# Sequence changes in a minibinder against a DUF1697 protein

The target is a DUF1697 domain-containing protein from Myxococcota.

Target sequence: MGTKNSLPMAELRAMLAQLGCVDVKTYVQSGNAVFATKLGVAALTKGIEDALEQYMGRPIATTLRTLKQLQAIVDGNPFADVATNPSFLCVTFLSDAPTKAELAPLHAQDWGPELFQVAGKEIYSWYPNGQGKSALAGALGKLALRGTVTTRNWNTVLKLLALLG

Starting binder sequence: QEEEEIAELFSRFDPFTLQISLDDFFYRLGGEVDEDESSAASAPGYERYVLNKLKGPEELEDILKSLSPDQLRRMREYFERQLQ

Predicted complex (target, then binder):
């Protein structure tokens, strides 16, 4: 079978249900899902990656976080005192903690008013003038990270946390 | 026509920045939560997860086809503003 160009959210919900996930909800066409499962994280990760690759015909980048992890990510926001516009605050979720070598391009440059902070498997980034022409956002997108990478703005992070809770 | 103009705008963004902007756009649009009927799973042994998937450029065509003419116009204006 040839590759699929897109993944309908109903198909994503069906894949998760087939893996034994329950209470499956998707949020908009961006590719966000929340659910519950008894699967261990390794089996869940492999199951999702395999199902998406089977359906799409190519590897698909995803990241997973538990409710506890997402809550900790929200509670750990290092820019809570400066980030006045939640549309311009983002969390980049990594499947693997980045190495110093992988982060070197970010640390080698001054980003002016734009801020970032790495915390474990997350990178917080603040774009006080928006992300559209942001040098920092461009640099984040070009990092040669080993694992998978996704990114969401703060409003979506909070929405997803609410759907989990 | 609107779809073609938006696809051209998308091509001028790197994938990371595009993902951030799509995220923001859909939040502002008042996006929907979709679910199928299933048993609630608050029992012990269940862990709750969020899954985030990166949208590839090939997937954007279907997104555009799902939007109303008004939503497409709002998307075009949004992304044009990002490039100013």
């Amino acid at each position: 079978m040839g590759t699929k160009n897109s993944l309908p959210m109903a198909e994503l919900r069906a894949m998760l249900a087939q893996l034994g996930c329950v209470d499956v909800k998707t949020y908009v066409q961006s590719g966000n899902a929340v659910f519950a499962t008894k699967l261990g994280v390794a089996a869940l990760t492999k199951g999702i990656e395999d199902a998406l690759e089977q359906y799409m015909g190519r590897p698909i980048a995803t990241t997973l976080r538990t409710l506890k992890q997402l809550q900790a990510i929200v509670d750990g926001n290092p820019f809570a005192d400066v980030a006045t516009n939640p549309s311009f605050l983002c969390v980049t979720f990594l499947s693997d903690a980045p190495t110093k070598a992988e982060l070197a391009p970010l640390h080698a440059q001054d980003w002016g008013p734009e801020l970032f902070q790495v915390a474990g498997k997350e990178i917080y980034s603040w774009y006080p003038n928006g992300q559209g022409k942001s040098a920092l956002a461009g640099a984040l997108g070009k990092l040669a990270l080993r694992g998978t990478v996704t990114t969401r703005n703060w409003n979506t992070v909070l929405k997803l946390l609410a759907l989990l809770g | 026509q609107e779809e073609e103009e938006i696809a051209e705008l998308f091509s001028r963004f790197d994938p990371f920045t595009l993902q951030i902007s799509l995220d923001d756009f859909f939040y502002r649009l008042g996006g929907e939560v979709d679910e199928d009927e299933s048993s609630a799973a608050s029992a012990p042994g269940y862990e709750r997860y969020v899954l985030n998937k990166l949208k590839g450029p090939e997937e954007l065509e279907d997104i555009l086809k799902s939007l109303s003419p008004d939503q497409l116009r709002r998307m075009r204006e949004y992304f044009e503003r990002q490039l100013q």

All structures and binding outcomes here are computational predictions, not assay results.

(1) With p.Asp14Glu, p.Tyr27Arg, p.Ala40His and p.Pro44Thr, the modelled interface deteriorates sharply from the baseline, the starting binder. The pose changes. Helix 2 residue 27 leaves target Asn155 and faces the like charge of target Arg58. Among the binder's loop residues, Glu14 now meets target Thr37 and Thr66, while His40 and Thr44 lack stable contacts. No single change can be blamed.

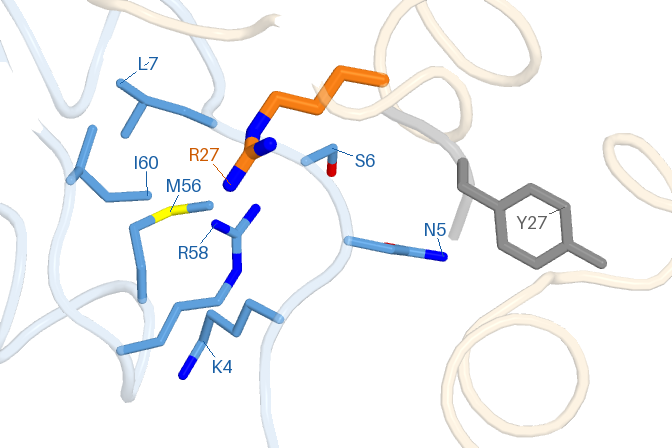
p.Tyr27Arg near target Asn5, Met56 and Arg58, with the old binder overlaid on the new pose (old side chain gray, new orange, target residues blue). In every panel, a dashed line is a polar contact in that particular model; the text follows the consensus of the predictions, so the two can differ.

(2) The loop change p.Ser38Arg causes a large deterioration of the modelled interface. Binder Ser38 only grazes target Asp23, and with arginine no reliable pose emerges. So slight a contact does not explain the result.

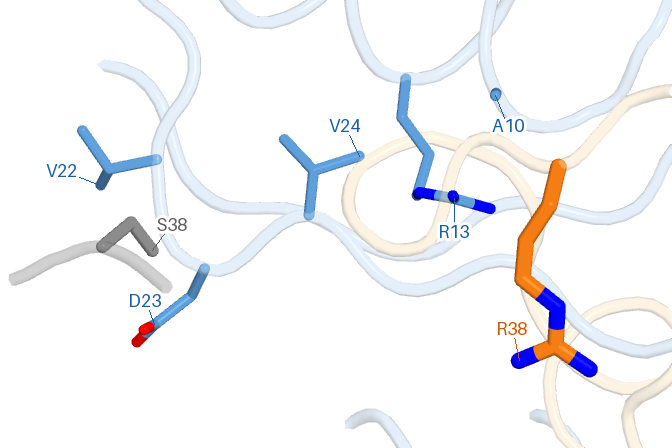
p.Ser38Arg overlaid on the baseline pose, near target Arg13, Val22 and Asp23.

(3) Combining p.Phe13Ser, p.Glu35Asp, p.Tyr46Asn and p.Tyr49Lys makes the modelled interface deteriorate severely. No pose is dependable. In the baseline binder's loops, Phe13 skims target Gly132, Glu35 meets target Lys25, and Tyr46 covers target Val22 and Ala36. Tyr49, in the binder's strand, lies against target Phe35, Leu44 and Leu64, a hydrophobic patch probably ill suited to lysine.

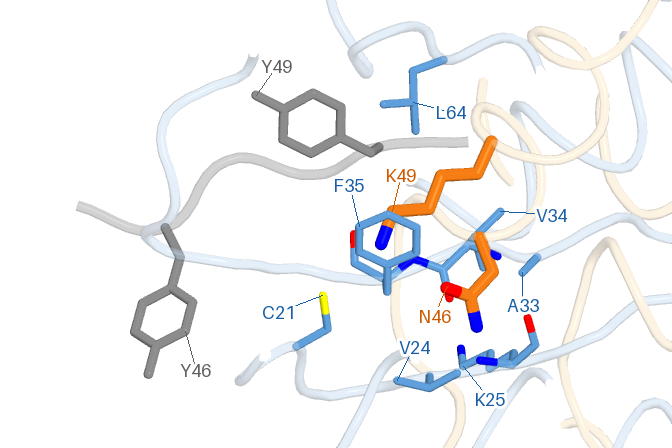
p.Tyr49Lys and p.Tyr46Asn overlaid on the baseline pose, near target Val24, Phe35 and Leu64.

(4) Under p.Asp34Trp, the modelled interface deteriorates greatly. Binder loop residue Asp34 pairs its backbone with target Thr26, whereas tryptophan yields no credible pose. A bulky ring may be incompatible with this pairing.

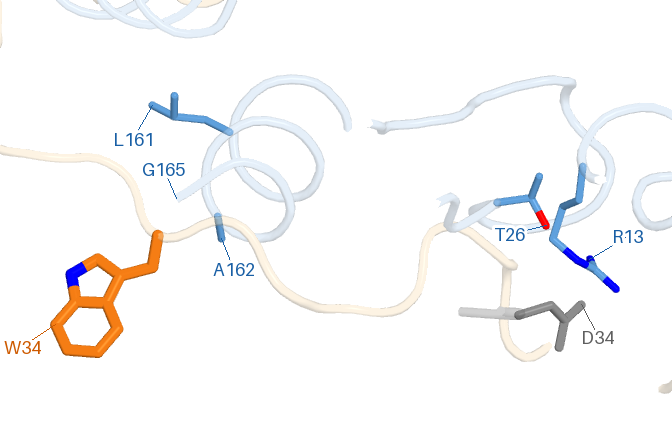
p.Asp34Trp overlaid on the baseline pose, near target Arg13 and Thr26.

(5) This design carries p.Gln19Thr, p.Asp24Leu, p.Glu47Lys and p.Gln84Trp, and the modelled interface deteriorates. In binder helix 2, Thr19 largely withdraws from target Thr151, and Leu24 cannot keep the hydrogen bond to target Ser87. Strand residue Lys47 stays paired with target Thr37 but leaves target Thr66, and terminal Trp84 loses a backbone bond to target Lys133. These losses may add up.

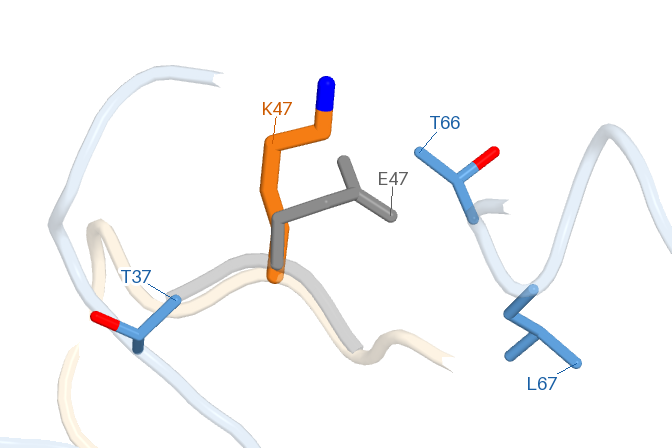
p.Glu47Lys beside target Thr37, Thr66 and Leu67.

(6) p.Ile20Tyr, in helix 2, leads the modelled interface to deteriorate. Tyrosine keeps isoleucine's contacts with target Cys90, Gln131 and Thr151, reaches target Tyr127 and hydrogen-bonds to Thr151. However, binder Ser21 loses its bond to target Gln131, suggesting that the larger ring disturbs the helix's fit.

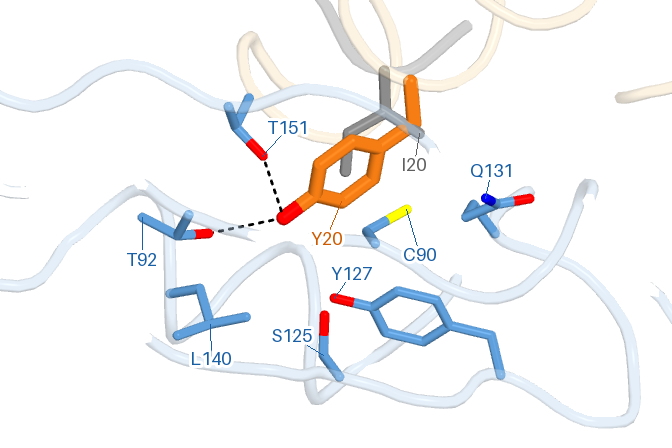
p.Ile20Tyr among target Cys90, Tyr127, Gln131 and Thr151.

(7) After p.Asp34Phe, the modelled interface deteriorates steeply. The binder loop loses its pairing with target Thr26, the pose shifts, and binder Thr17 and Ser21 release target Gln131. As with tryptophan, an aromatic side chain appears unsuited to this position.

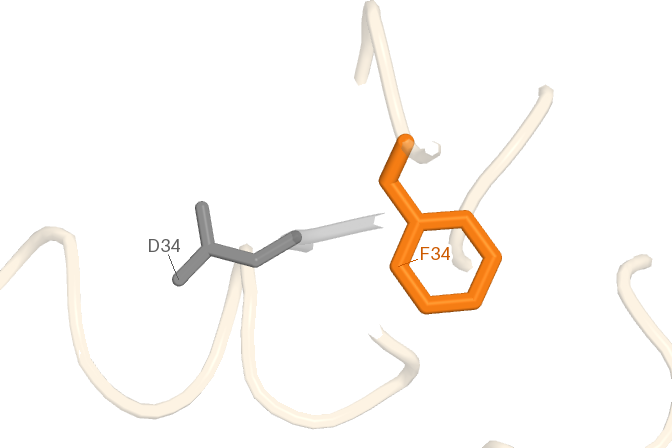
p.Asp34Phe with the old binder overlaid on the new pose and no target residue near enough to draw.

(8) Introducing p.Asp23Gln into helix 2 brings a major deterioration of the modelled interface. Aspartate forms a salt bridge with target Arg152 and hydrogen-bonds to target Thr156 and the Asn153 backbone. Glutamine keeps the Asn153 bond and adds one to the target Thr151 backbone, but loses the others. The site seems to prefer a short acid.

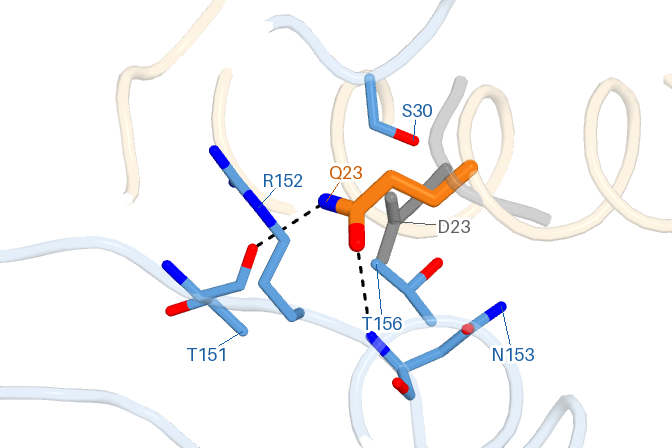
p.Asp23Gln among target Thr151, Arg152, Asn153 and Thr156.

(9) With p.Arg28Ala, p.Ser38Pro, p.Glu59Arg and p.Gln84Trp, the modelled interface deteriorates markedly. Binder Ala28, in helix 2, loses the hydrogen bond to target Ser87, and loop residue Arg59 gives up backbone pairing with target Asn5. Loop residue Pro38 remains peripheral, and terminal Trp84 keeps its bond to target Lys133. The lost bonds are plausible causes, though neither is isolated.

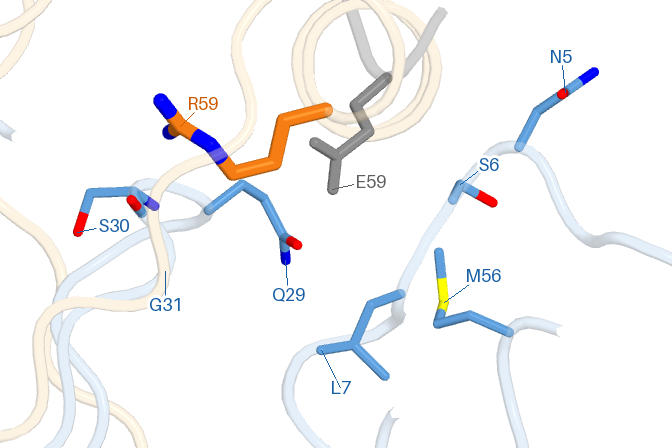
p.Glu59Arg near target Asn5, Ser6 and Met56.

(10) p.Phe26Gln leaves the modelled interface essentially level with the baseline, and is not retained. This helix 2 residue still rests on target Val28 and adds a hydrogen bond to the target Gln29 backbone, while the binder's strand loosens from target Arg152. The aromatic ring seems dispensable.

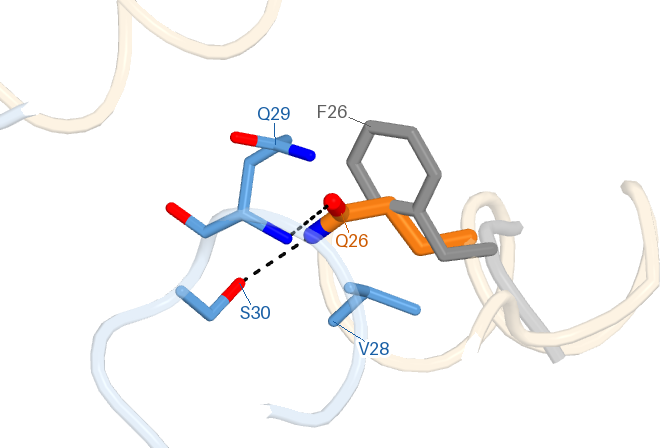
p.Phe26Gln beside target Val28, Gln29 and Ser30.

(11) With p.Lys53Ala, the modelled interface improves, and this design becomes the baseline. At the end of the binder's strand, alanine keeps the backbone bonds to target Gly31 and Arg152 while shedding contacts with target Leu7, Ile60 and Thr62. Removing a long, charged side chain from these largely nonpolar surroundings may ease the fit. Target Arg152 gains a hydrogen bond from binder Gln19 but loses its salt bridge to binder Asp23.

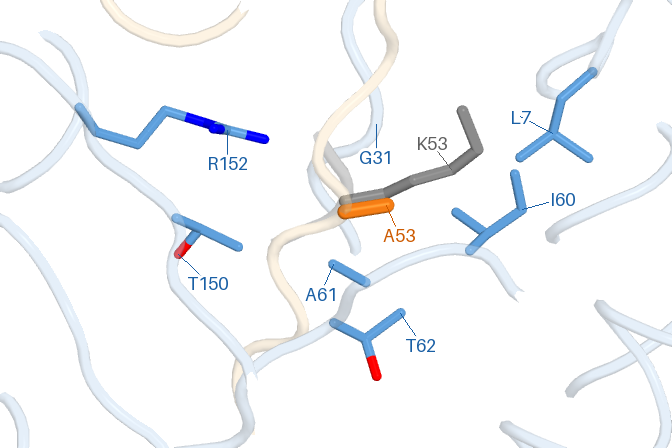
p.Lys53Ala among target Leu7, Gly31, Ile60 and Arg152.

(12) Adding p.Asp23Tyr, p.Glu35Arg, p.Ala41Ser and p.Glu59Asp makes the modelled interface deteriorate heavily. In binder helix 2, Tyr23 bonds to target Ser30 and Arg152 but abandons target Asn153. In the binder's loops, Arg35 brings positive charge beside target Lys25, Ser41 loses a backbone bond to target Asp23, and Asp59 preserves a salt bridge with target Arg58. Charge repulsion and the lost bonds may both contribute.

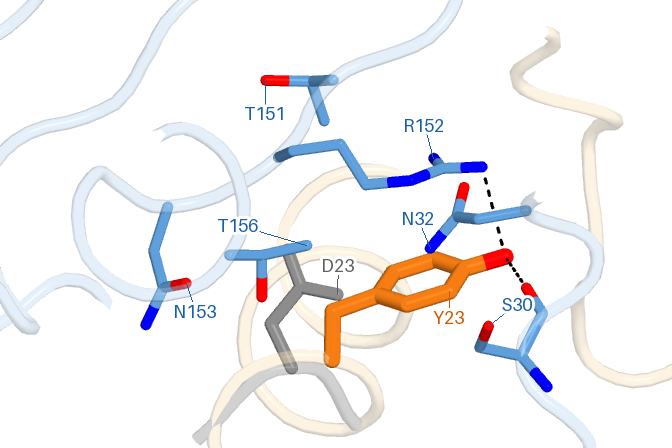
p.Asp23Tyr near target Ser30, Arg152 and Asn153.

(13) p.Tyr27Ala, p.Asp36Gly, p.Arg48Glu and p.Ser66Asn together produce a large deterioration of the modelled interface. Binder loop residue 36 loses its salt bridge with target Arg13. Strand residue 48 loses its own with target Asp23, although backbone pairing with target Leu67 persists. Helical residues Ala27 and Asn66 scarcely reach target Asn155 and Gln29, respectively. Weaker charge complementarity is a likely factor.

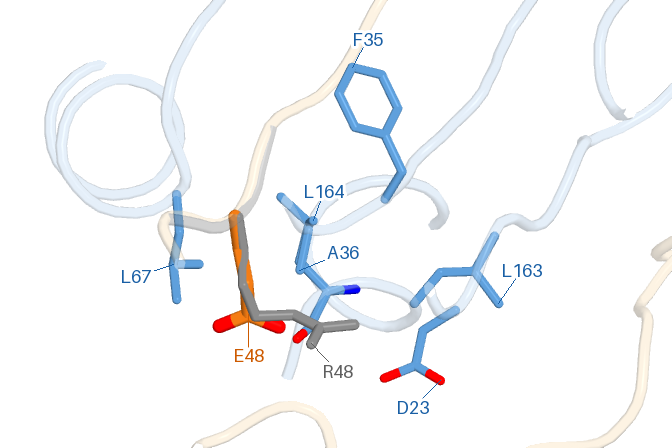
p.Arg48Glu near target Asp23, Leu67 and Leu164.

(14) With p.Ile20Leu, p.Asp34Glu, p.Ser39Asn and p.Ala40Gly, the modelled interface improves, and all four changes enter the baseline. Binder Leu20, in helix 2, keeps target Cys90 and Gln131 and also reaches target Thr151, Arg152 and Asn153. Loop residue Glu34 stays paired with target Thr26 and adds a salt bridge to target Arg13, presumably through its longer reach. Loop residues Asn39 and Gly40 make little or no contact. Leu20 and Glu34 are plausible contributors, but neither is tested alone.

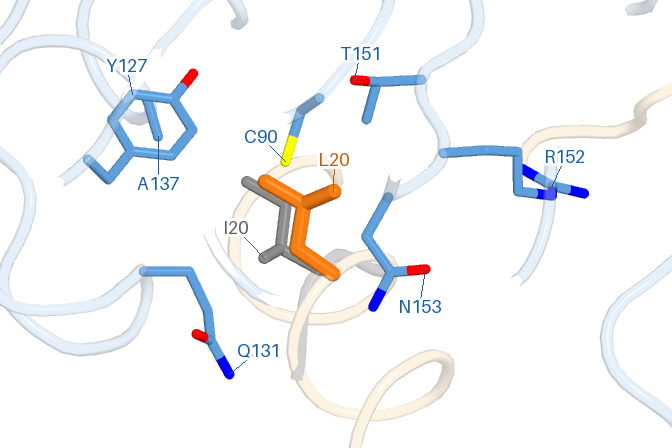
p.Ile20Leu among target Cys90, Gln131, Thr151 and Asn153.

(15) Given p.Phe26Tyr, p.Glu47Gln, p.Leu54Tyr and p.Tyr78Arg, the modelled interface deteriorates substantially. Binder Arg78, in helix 4, loses the hydrogen bond to target Gln131, and loop residue Tyr54 moves from target Thr150 onto Ala61. Helix 2 residue Tyr26 adds contact with target Ser30, and strand residue Gln47 keeps its partners. These modest differences do not clearly explain so large an effect.

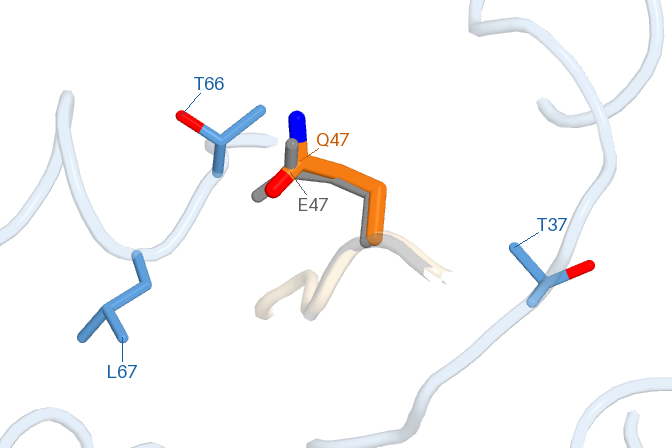
p.Glu47Gln beside target Thr37, Thr66 and Leu67.

(16) The set p.Asp23His, p.Glu47Asp, p.Lys55Ile and p.Glu61Asp sees the modelled interface deteriorate sharply. Binder His23, like tyrosine at this helix 2 site, trades target Asn153 for Ser30. Strand residue Asp47 leaves target Thr66, and loop residue Ile55 cannot reproduce lysine's hydrogen bonds to the target Leu7 and Gln29 backbones. Asp61, in helix 3, still bonds to target Asn5. The lost polar contacts may share responsibility.

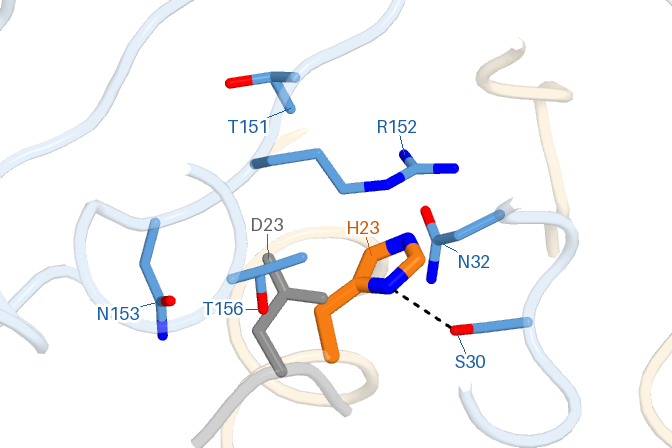
p.Asp23His near target Ser30, Arg152 and Asn153.

(17) With p.Asp14Glu, p.Glu34Pro, p.Tyr46Phe and p.Leu60Ile, the modelled interface deteriorates severely. The binder adopts another pose, with loop residue Glu14 against target Thr37 and Thr66, as in design 1. Loop residue Pro34, lacking both charge and a backbone NH, keeps neither the target Arg13 salt bridge nor the Thr26 pairing. Binder Phe46 (loop) and Ile60 (helix 3) lose stable contact, possibly because of the move.

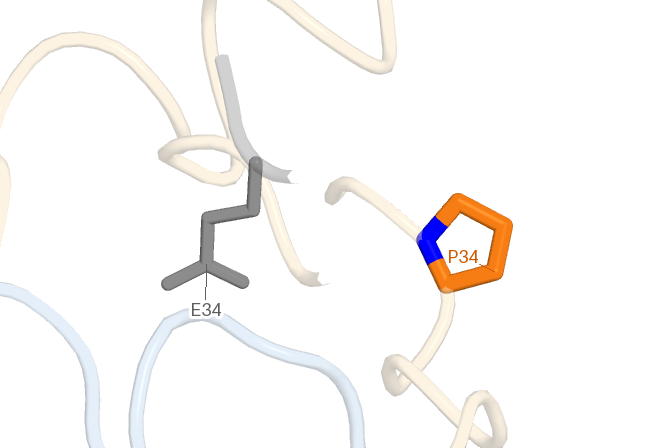
p.Glu34Pro with the old binder overlaid on the new pose and no target residue near enough to draw.

Design 14 is the best overall, with a confidently modelled interface that improves greatly on the start. It carries p.Ile20Leu, p.Asp34Glu, p.Ser39Asn, p.Ala40Gly and p.Lys53Ala.

Final binder sequence: QEEEEIAELFSRFDPFTLQLSLDDFFYRLGGEVEEDESNGASAPGYERYVLNALKGPEELEDILKSLSPDQLRRMREYFERQLQ

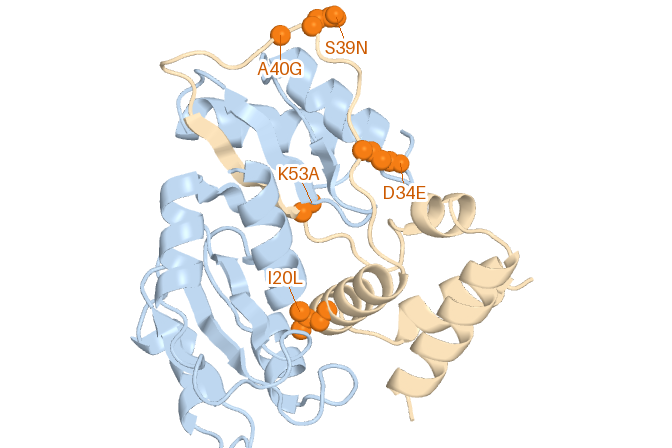
The final complex, with the target pale blue, the binder pale orange and side chains that differ from the start as orange spheres.

The predictions favor a binder whose strand, residues 47–53, pairs with the target backbone and sets hydrophobic Tyr49, Val50 and Leu51 against target Phe35, Leu64 and Leu160. A small residue is preferred over lysine at binder position 53. In helix 2, the favored arrangement has Phe16 against target Leu140, an aliphatic residue at 20 beside target Cys90, and aspartate at 23 bonded to the target Asn153 backbone, while position 26 tolerates glutamine. The best design also places acids at 34 and 36 toward target Arg13, an acid at 59 toward target Arg58, and Arg48 toward target Asp23.

The predictions disfavor aromatics at binder position 34, tyrosine at 20, arginine at 38 and glutamine at 23. On weaker evidence from combined changes, they also disfavor other replacements of Asp23, proline at 34, lysine at 49 and like charges facing the target's basic residues.